Mutating a minibinder against holo-[acyl-carrier-protein] synthase

The target is holo-[acyl-carrier-protein] synthase from Bacillaceae.

Target sequence: MIIGIGIDLVEIPRIKGIIENKGSHFLQKVFTQKELAGAPLNPQRKIEYLAGRFAGKEAVAKAFGTGIGKQLNWKDIEISSLDSGKPIVVIKSTEVEKENLTIHISISHTKTIAIAKVIIEQI

Starting binder: MSDELKYIIKLLKKLAKELEKGGNSEDAKENAEIIEELIKYLEENGENENVKVGIDLEDLKILIKAFKSYLQ

Here is the predicted structure of the unmutated complex.
Amino acid sequence: MIIGIGIDLVEIPRIKGIIENKGSHFLQKVFTQKELAGAPLNPQRKIEYLAGRFAGKEAVAKAFGTGIGKQLNWKDIEISSLDSGKPIVVIKSTEVEKENLTIHISISHTKTIAIAKVIIEQI
Amino acid sequence: MSDELKYIIKLLKKLAKELEKGGNSEDAKENAEIIEELIKYLEENGENENVKVGIDLEDLKILIKAFKSYLQ
């Protein structure tokens, strides 16, 4: 049973600019240590990876109906990778119902736009 | 289908078309497929009051305009 649908799109140059201006502060505010450790070494691919996770977190929060905020903040949403590279979502907040939920996420990008789509299914 | 949901779907179809204009690369197809799949979920579930739909219309409009500029 589908209970939530969310999408977000973010301009990759905007994320690059934020990282260049706010660097460590932005990264530590938005991303978990696991997400940062999983980032590619190549600077351009790292920006694309981070932009994708940023859009992914926004899309997850939209699909829950909360948006990013007190109930579901940036680090409450961890987007990990399977060995295949497929993104998966881990919800760390206790403020939202997450039992019996499957969260499906798809992340892709162009050269300038990161796109994330989220479907929340209740089993 | 509500007028708002019809309009969201119209904007998403326009976005998918703009993403396909990014070329016939694997990335362009993958990007368009994400939006096309989203449209299908909305058509099937978007009128269900128990389904939360997290789509910002103003952001979609801005992104469609910006994406057209990127392709030129």

Nothing here is measured: the structures and all effects on binding are a model's predictions.

1. L19W/L42Y is predicted to be severely damaging. In the parent, the starting binder, Leu19 in helix 1 rests against target Ile115, and Leu42 in helix 2 against target Ile5. The mutant cannot be placed reliably, so its contacts are unknown. The aromatic rings may be too bulky for these aliphatic sites, though either mutation could be responsible.

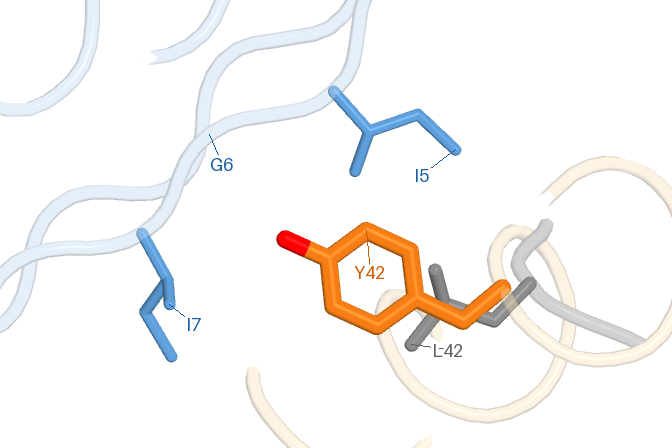
L42Y near target Ile5, Gly6 and Ile7, with the old side chain in gray, the new one in orange and target residues in blue. These views use one predicted model apiece and draw its polar contacts as dashes; only those that persist from model to model count as bonds in the text.

2. With V51N/A66V, the modelled interface deteriorates sharply. The parent's Val51 sits in a loop against target Ile2, Ile3 and Ile5, while Ala66 in helix 3 only grazes target Glu11. No dependable pose emerges. I suspect the polar amide among isoleucines, but valine is also a poorer helix former than alanine.

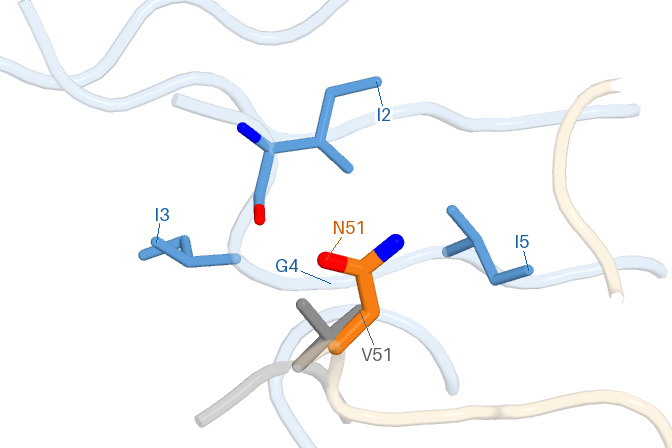
V51N with target Ile2, Ile3, Gly4 and Ile5.

3. D27S/L60V underperforms in silico. Asp27 in helix 2 and Leu60 in helix 3 have only marginal contacts, and their replacements have none that persist. The larger loss is at binder Asn31, which gives up its hydrogen bonds to target Ser108 and the His109 backbone, and its contact with Ile115. New packing by binder Ile34 and Tyr41 apparently does not compensate.

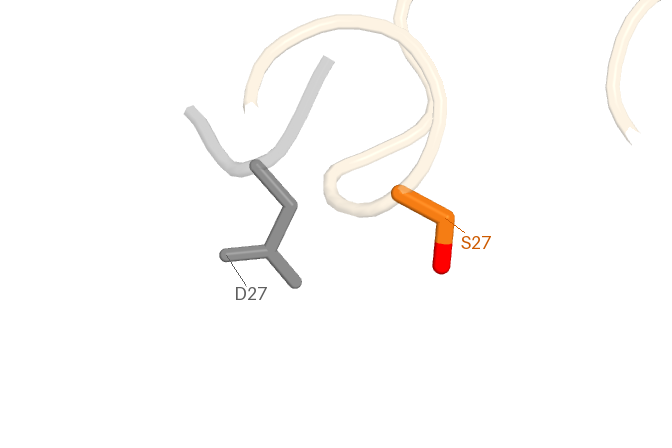
D27S, with the old binder overlaid on the new pose and no target residue near enough to draw.

4. The calculation strongly disfavors D27K/I35W/Y41E, all in helix 2. Trp35 lies against target Ile7, Ile115 and Lys117, more fully engaged than the isoleucine was, but Lys27 finds no stable partner, and Glu41 keeps only Ile2 of the tyrosine's contacts with target Ile2 and Ile119. Binder Asn31 again loses its hydrogen bonds. Perhaps the tryptophan displaces the helix, or the carboxylate sits poorly beside a hydrophobic patch.

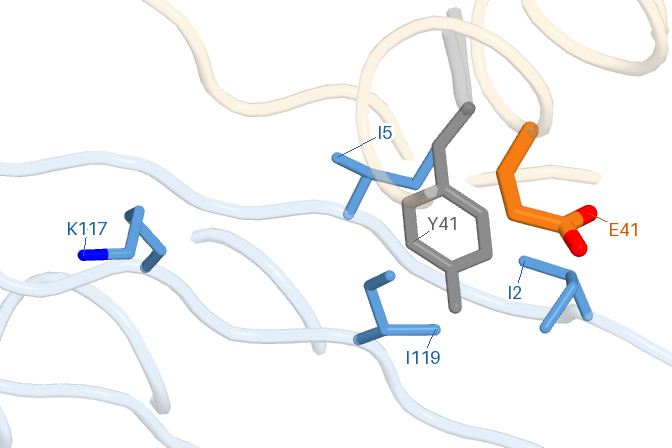
Y41E with target Ile2, Ile5, Lys117 and Ile119.

5. E30D/I35V/L38Y is heavily disfavored by the calculation. In the parent, Glu30 and Ile35 are peripheral, whereas Leu38 lies against target Ile7 and Lys117. The mutant has no trustworthy pose. Crowding by the tyrosine is plausible, as is a weakened helix 2, since aspartate and valine both form helices less readily than the residues they replace.

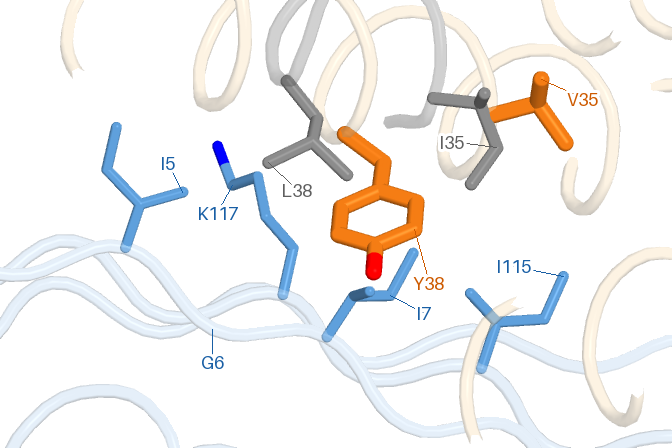
L38Y and I35V, overlaid on the parent's pose, with target Ile5, Gly6, Ile7, Ile115 and Lys117.

6. L15E/I34V/N45G underperforms badly in silico. All three original residues touch the target: Leu15 at Leu9, Ile34 at Ser106, Ser108 and Lys117, and Asn45 at Ile2. The model cannot settle on a complex. Charging a hydrophobic position, trimming a packing residue and putting glycine into a helix could each contribute.

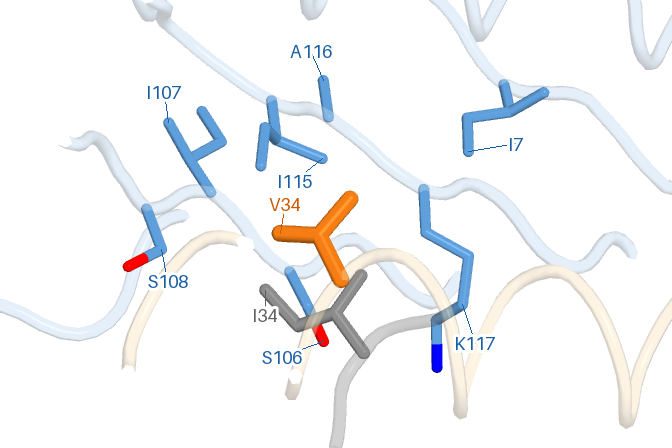
I34V, overlaid on the parent's pose, with target Ile7, Ser106, Ser108, Ile115 and Lys117.

7. With E30H/I62K/Y70E, the modelled interface improves, and this design becomes the parent. Tyr70 in helix 3 only brushes target Thr112, whereas Glu70 lies against it and forms a hydrogen bond. A carboxylate suits the hydroxyl of this loop residue, making it the likeliest contributor, though it is not tested alone. His30 remains marginal, and binder position 62 has no lasting target contact before or after.

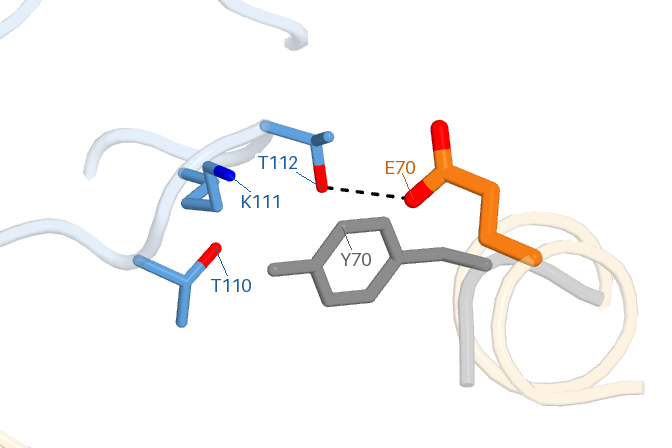
Y70E with target Thr110, Lys111 and Thr112.

8. N45V/L63R is predicted to be damaging. Val45 keeps the contact with target Ile2. Arg63 in helix 3 retains the leucine's contact with target Leu9, adding a hydrogen bond to its backbone and a salt bridge to Glu11, but it also approaches the like charge of target Arg14. Binder Val51, Lys52 and Glu70 each lose some packing. These costs may outweigh the salt bridge and the new packing by binder Leu15 and Asn31.

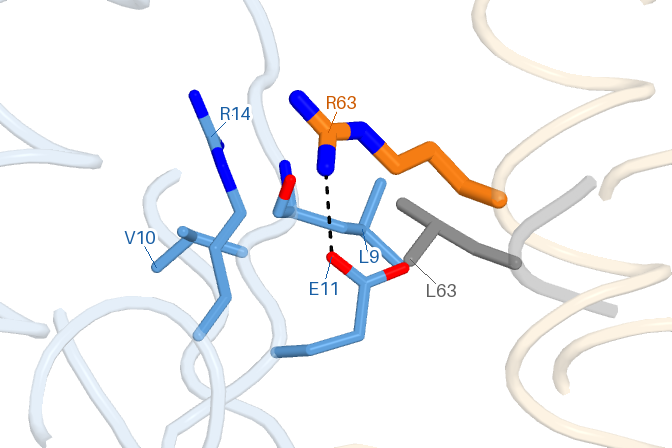
L63R with target Leu9, Val10, Glu11 and Arg14.

9. Y41Q/L63I outperforms the parent in silico and replaces it. Ile63 extends the leucine's contact with target Leu9 to Glu11 and Ile113, while Gln41 keeps target Ile119 and releases Ile2. Broader packing without added charge at position 63 probably helps. Position 41 evidently does not need an aromatic ring.

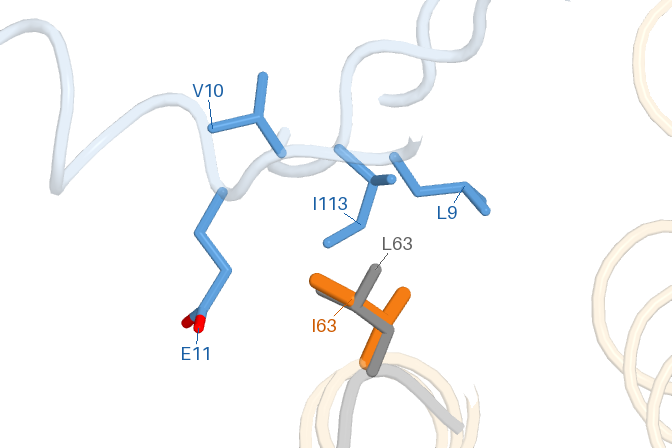
L63I with target Leu9, Val10, Glu11 and Ile113.

10. The modelled interface deteriorates markedly with E37V/K52Y/D56H. Val37 in helix 2 cannot make the glutamate's salt bridge to target Lys117. Tyr52, in the binder's short strand, preserves the backbone hydrogen bonds to target Ile3 and Ile5, and His56 in the following loop settles against target Lys62. However, binder Gly54 loses its backbone bond to target Ile7, and Val51 and Ile63 lose some packing. Frayed strand pairing and the missing salt bridge are both plausible causes.

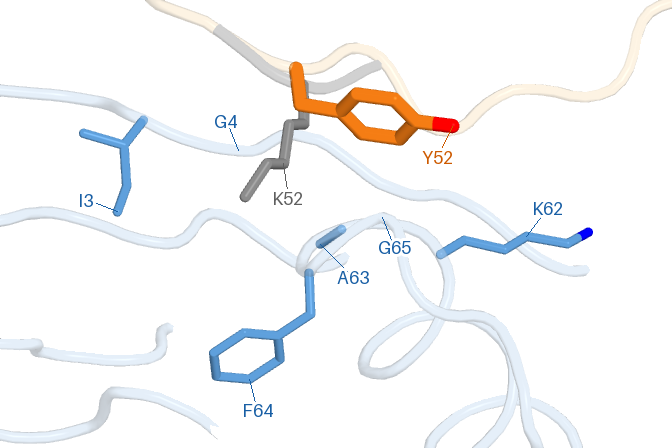
K52Y with target Ile3, Gly4, Lys62, Ala63, Phe64 and Gly65.

11. I34M/I55V is predicted to be tolerated, with no real gain, so the parent stays. Met34 adds target Ile107 and Ser108 to the isoleucine's contacts with Ser106 and Lys117, and Val55 still touches target Ile7. Binder His30 gains a hydrogen bond to the target's Ile107 backbone, and Asp59 a salt bridge to target Lys62. Against that, binder Leu19 and Asn31 leave target Ile115, and Asn31 loses its bond to His109. The gains and losses seem to cancel.

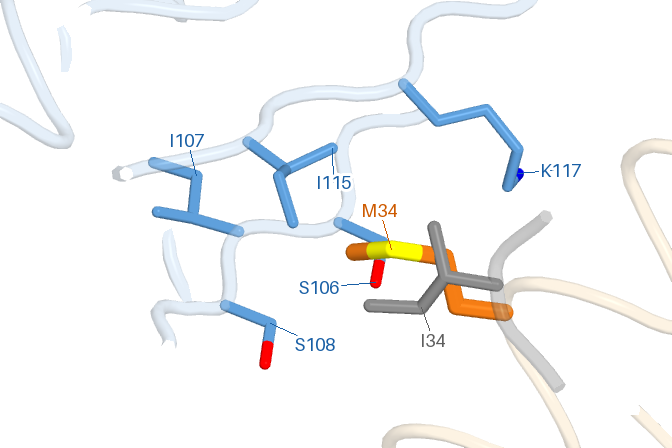
I34M with target Ser106, Ile107, Ser108, Ile115 and Lys117.

12. I34N/K52P is strongly disfavored by the calculation. Asn34 trades the isoleucine's packing against target Ser106 and Lys117 for a hydrogen bond to Ser106. Pro52 keeps the backbone bond to target Ile5 but loses the one to Ile3, as expected of a residue with no amide hydrogen to donate. Both the strand pairing and the helix 2 packing are diminished, and either could explain the drop.

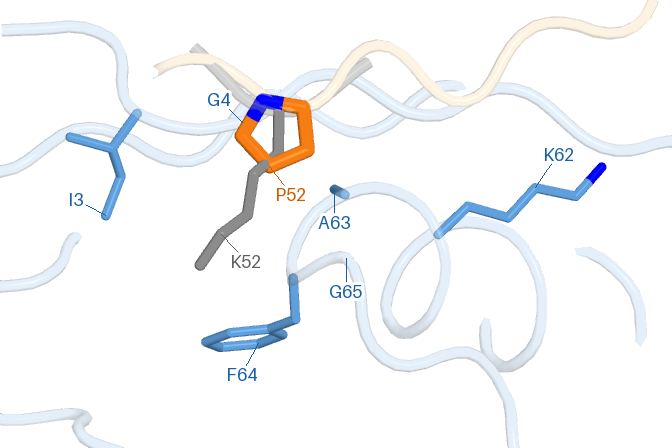
K52P with target Ile3, Gly4, Lys62, Ala63, Phe64 and Gly65.

13. D27N/I63M is predicted to be advantageous and gives a new parent. Where Asp27 has no stable contact, Asn27 hydrogen-bonds to the backbone of target His109; its amide can donate as well as accept. Met63 keeps target Leu9 and Glu11 and exchanges Ile113 for Val10. Further along helix 3, Ala66 now meets target Glu11, and Glu70 gains hydrogen bonds to Thr110 and the Lys111 backbone. The flexible methionine may let the helix seat better, though the credit cannot be divided between the mutations.

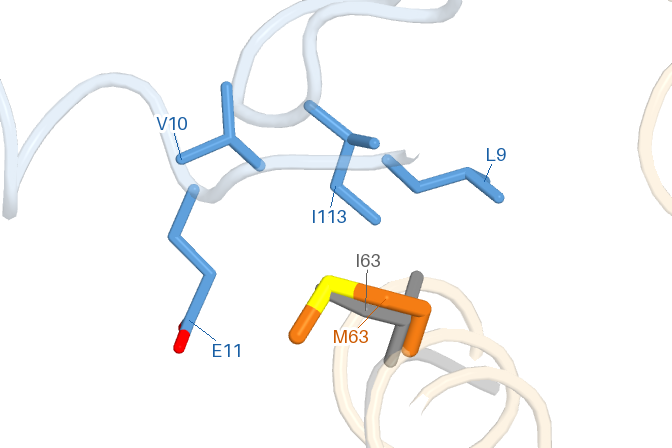
I63M with target Leu9, Val10, Glu11 and Ile113.

14. I34M/M63I underperforms the parent in silico. Met34 adds a contact with target Ile115, while restoring Ile63 swaps target Glu11 for Ile113, and binder Glu70 loses its bond to the Thr112 backbone. This fits a preference for methionine at position 63, but Met34 may share the blame.

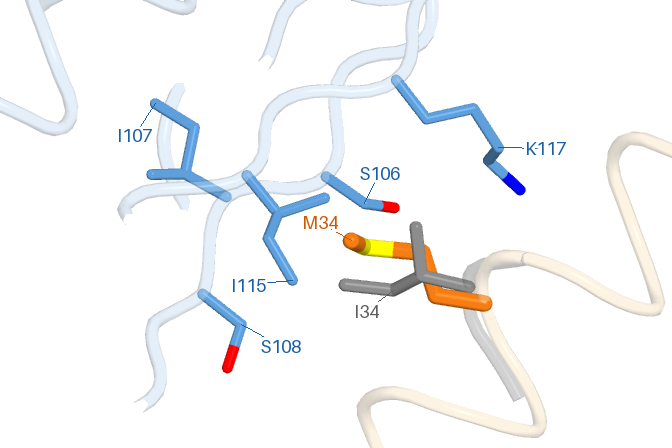
I34M with target Ser106, Ile107, Ser108, Ile115 and Lys117.

15. With I34M/N45H, the modelled interface deteriorates steeply. Met34 again reaches target Ile115, and His45 touches target Ile2 just as the asparagine does. In helix 3, Met63 loses target Val10 and Ala66 loses Glu11. These modest changes do not explain so large a decline.

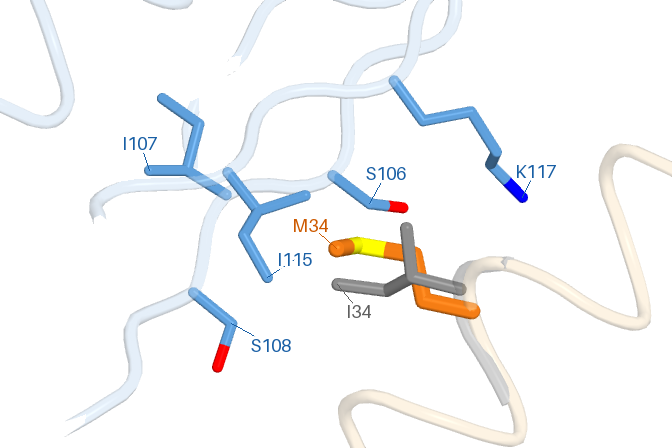
I34M among target Ser106, Ile107, Ser108, Ile115 and Lys117.

16. The calculation disfavors I34M/D59V. Val59 in helix 3 removes a like-charge approach to target Asp8 and lies against Asp8 and Leu9. Met34 spreads onto target Ile107 and Ser108, and binder His30 bonds to the Ile107 backbone. But binder Asn27 and Asn31 both lose their bonds to the target's His109 backbone, and Leu19 leaves Ile115. The pattern resembles round 11, suggesting that methionine in this arrangement shifts helix 2, here at a greater cost.

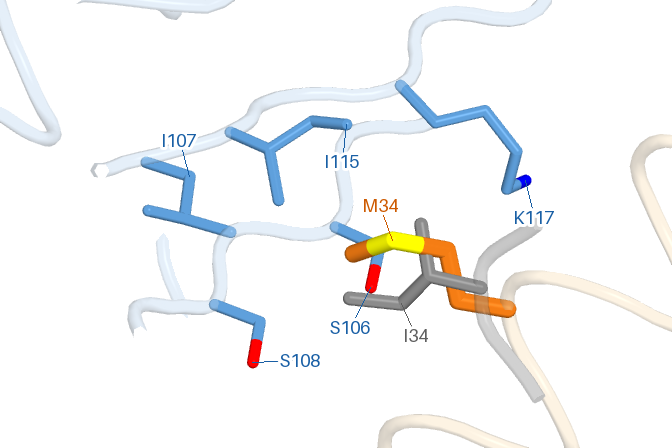
I34M beside target Ser106, Ile107, Ser108, Ile115 and Lys117.

The best design is that of round 13, carrying D27N/E30H/Y41Q/I62K/L63M/Y70E relative to the start. It far outperforms the starting binder in silico, and its interface is predicted with confidence.

Final binder: MSDELKYIIKLLKKLAKELEKGGNSENAKHNAEIIEELIKQLEENGENENVKVGIDLEDLKKMIKAFKSELQ

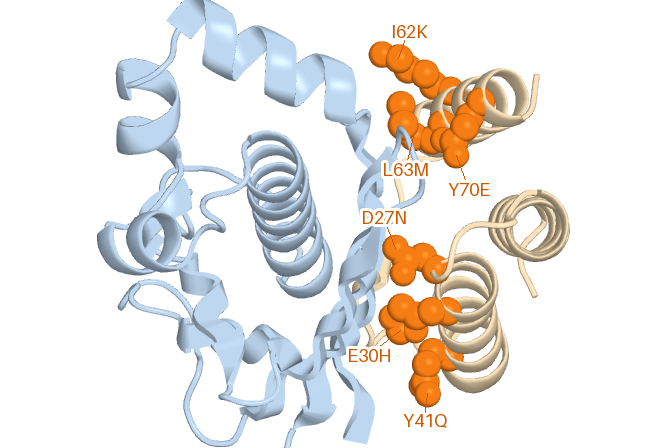
The final complex, with the target in pale blue, the binder in pale orange and side chains that differ from the start as orange spheres.

The predictions favor a binder that pairs with the target's N-terminal strand, through the backbone of binder residues 52 and 54 to target Ile3, Ile5 and Ile7. Around that pairing they favor aliphatic side chains: binder Val51, Leu42, Leu38 and Ile55 over the strand's isoleucines, Leu19 on target Ile115, and Ile34 across target Ser106 and Lys117. At binder position 63 they favor an uncharged hydrophobic residue against target Leu9, Val10 and Glu11, with methionine in the best design.

The edges call for polar groups: asparagines at binder positions 27 and 31 for target Ser108 and the His109 backbone, and glutamate at 70 for the target loop from Thr110 to Thr112. The best design also has neutral amides at 41 and 45, beside target Ile119 and Ile2.

Since every round combines mutations, the warnings apply to individual residues only by inference. The predictions argue against proline in the pairing strand, large aromatics at binder positions 19, 35, 38 and 42, polar residues at 34 and 51, and arginine near target Arg14. Extra local contacts, such as those of Met34, bring no predicted gain in these combinations, where packing or hydrogen bonds are lost elsewhere.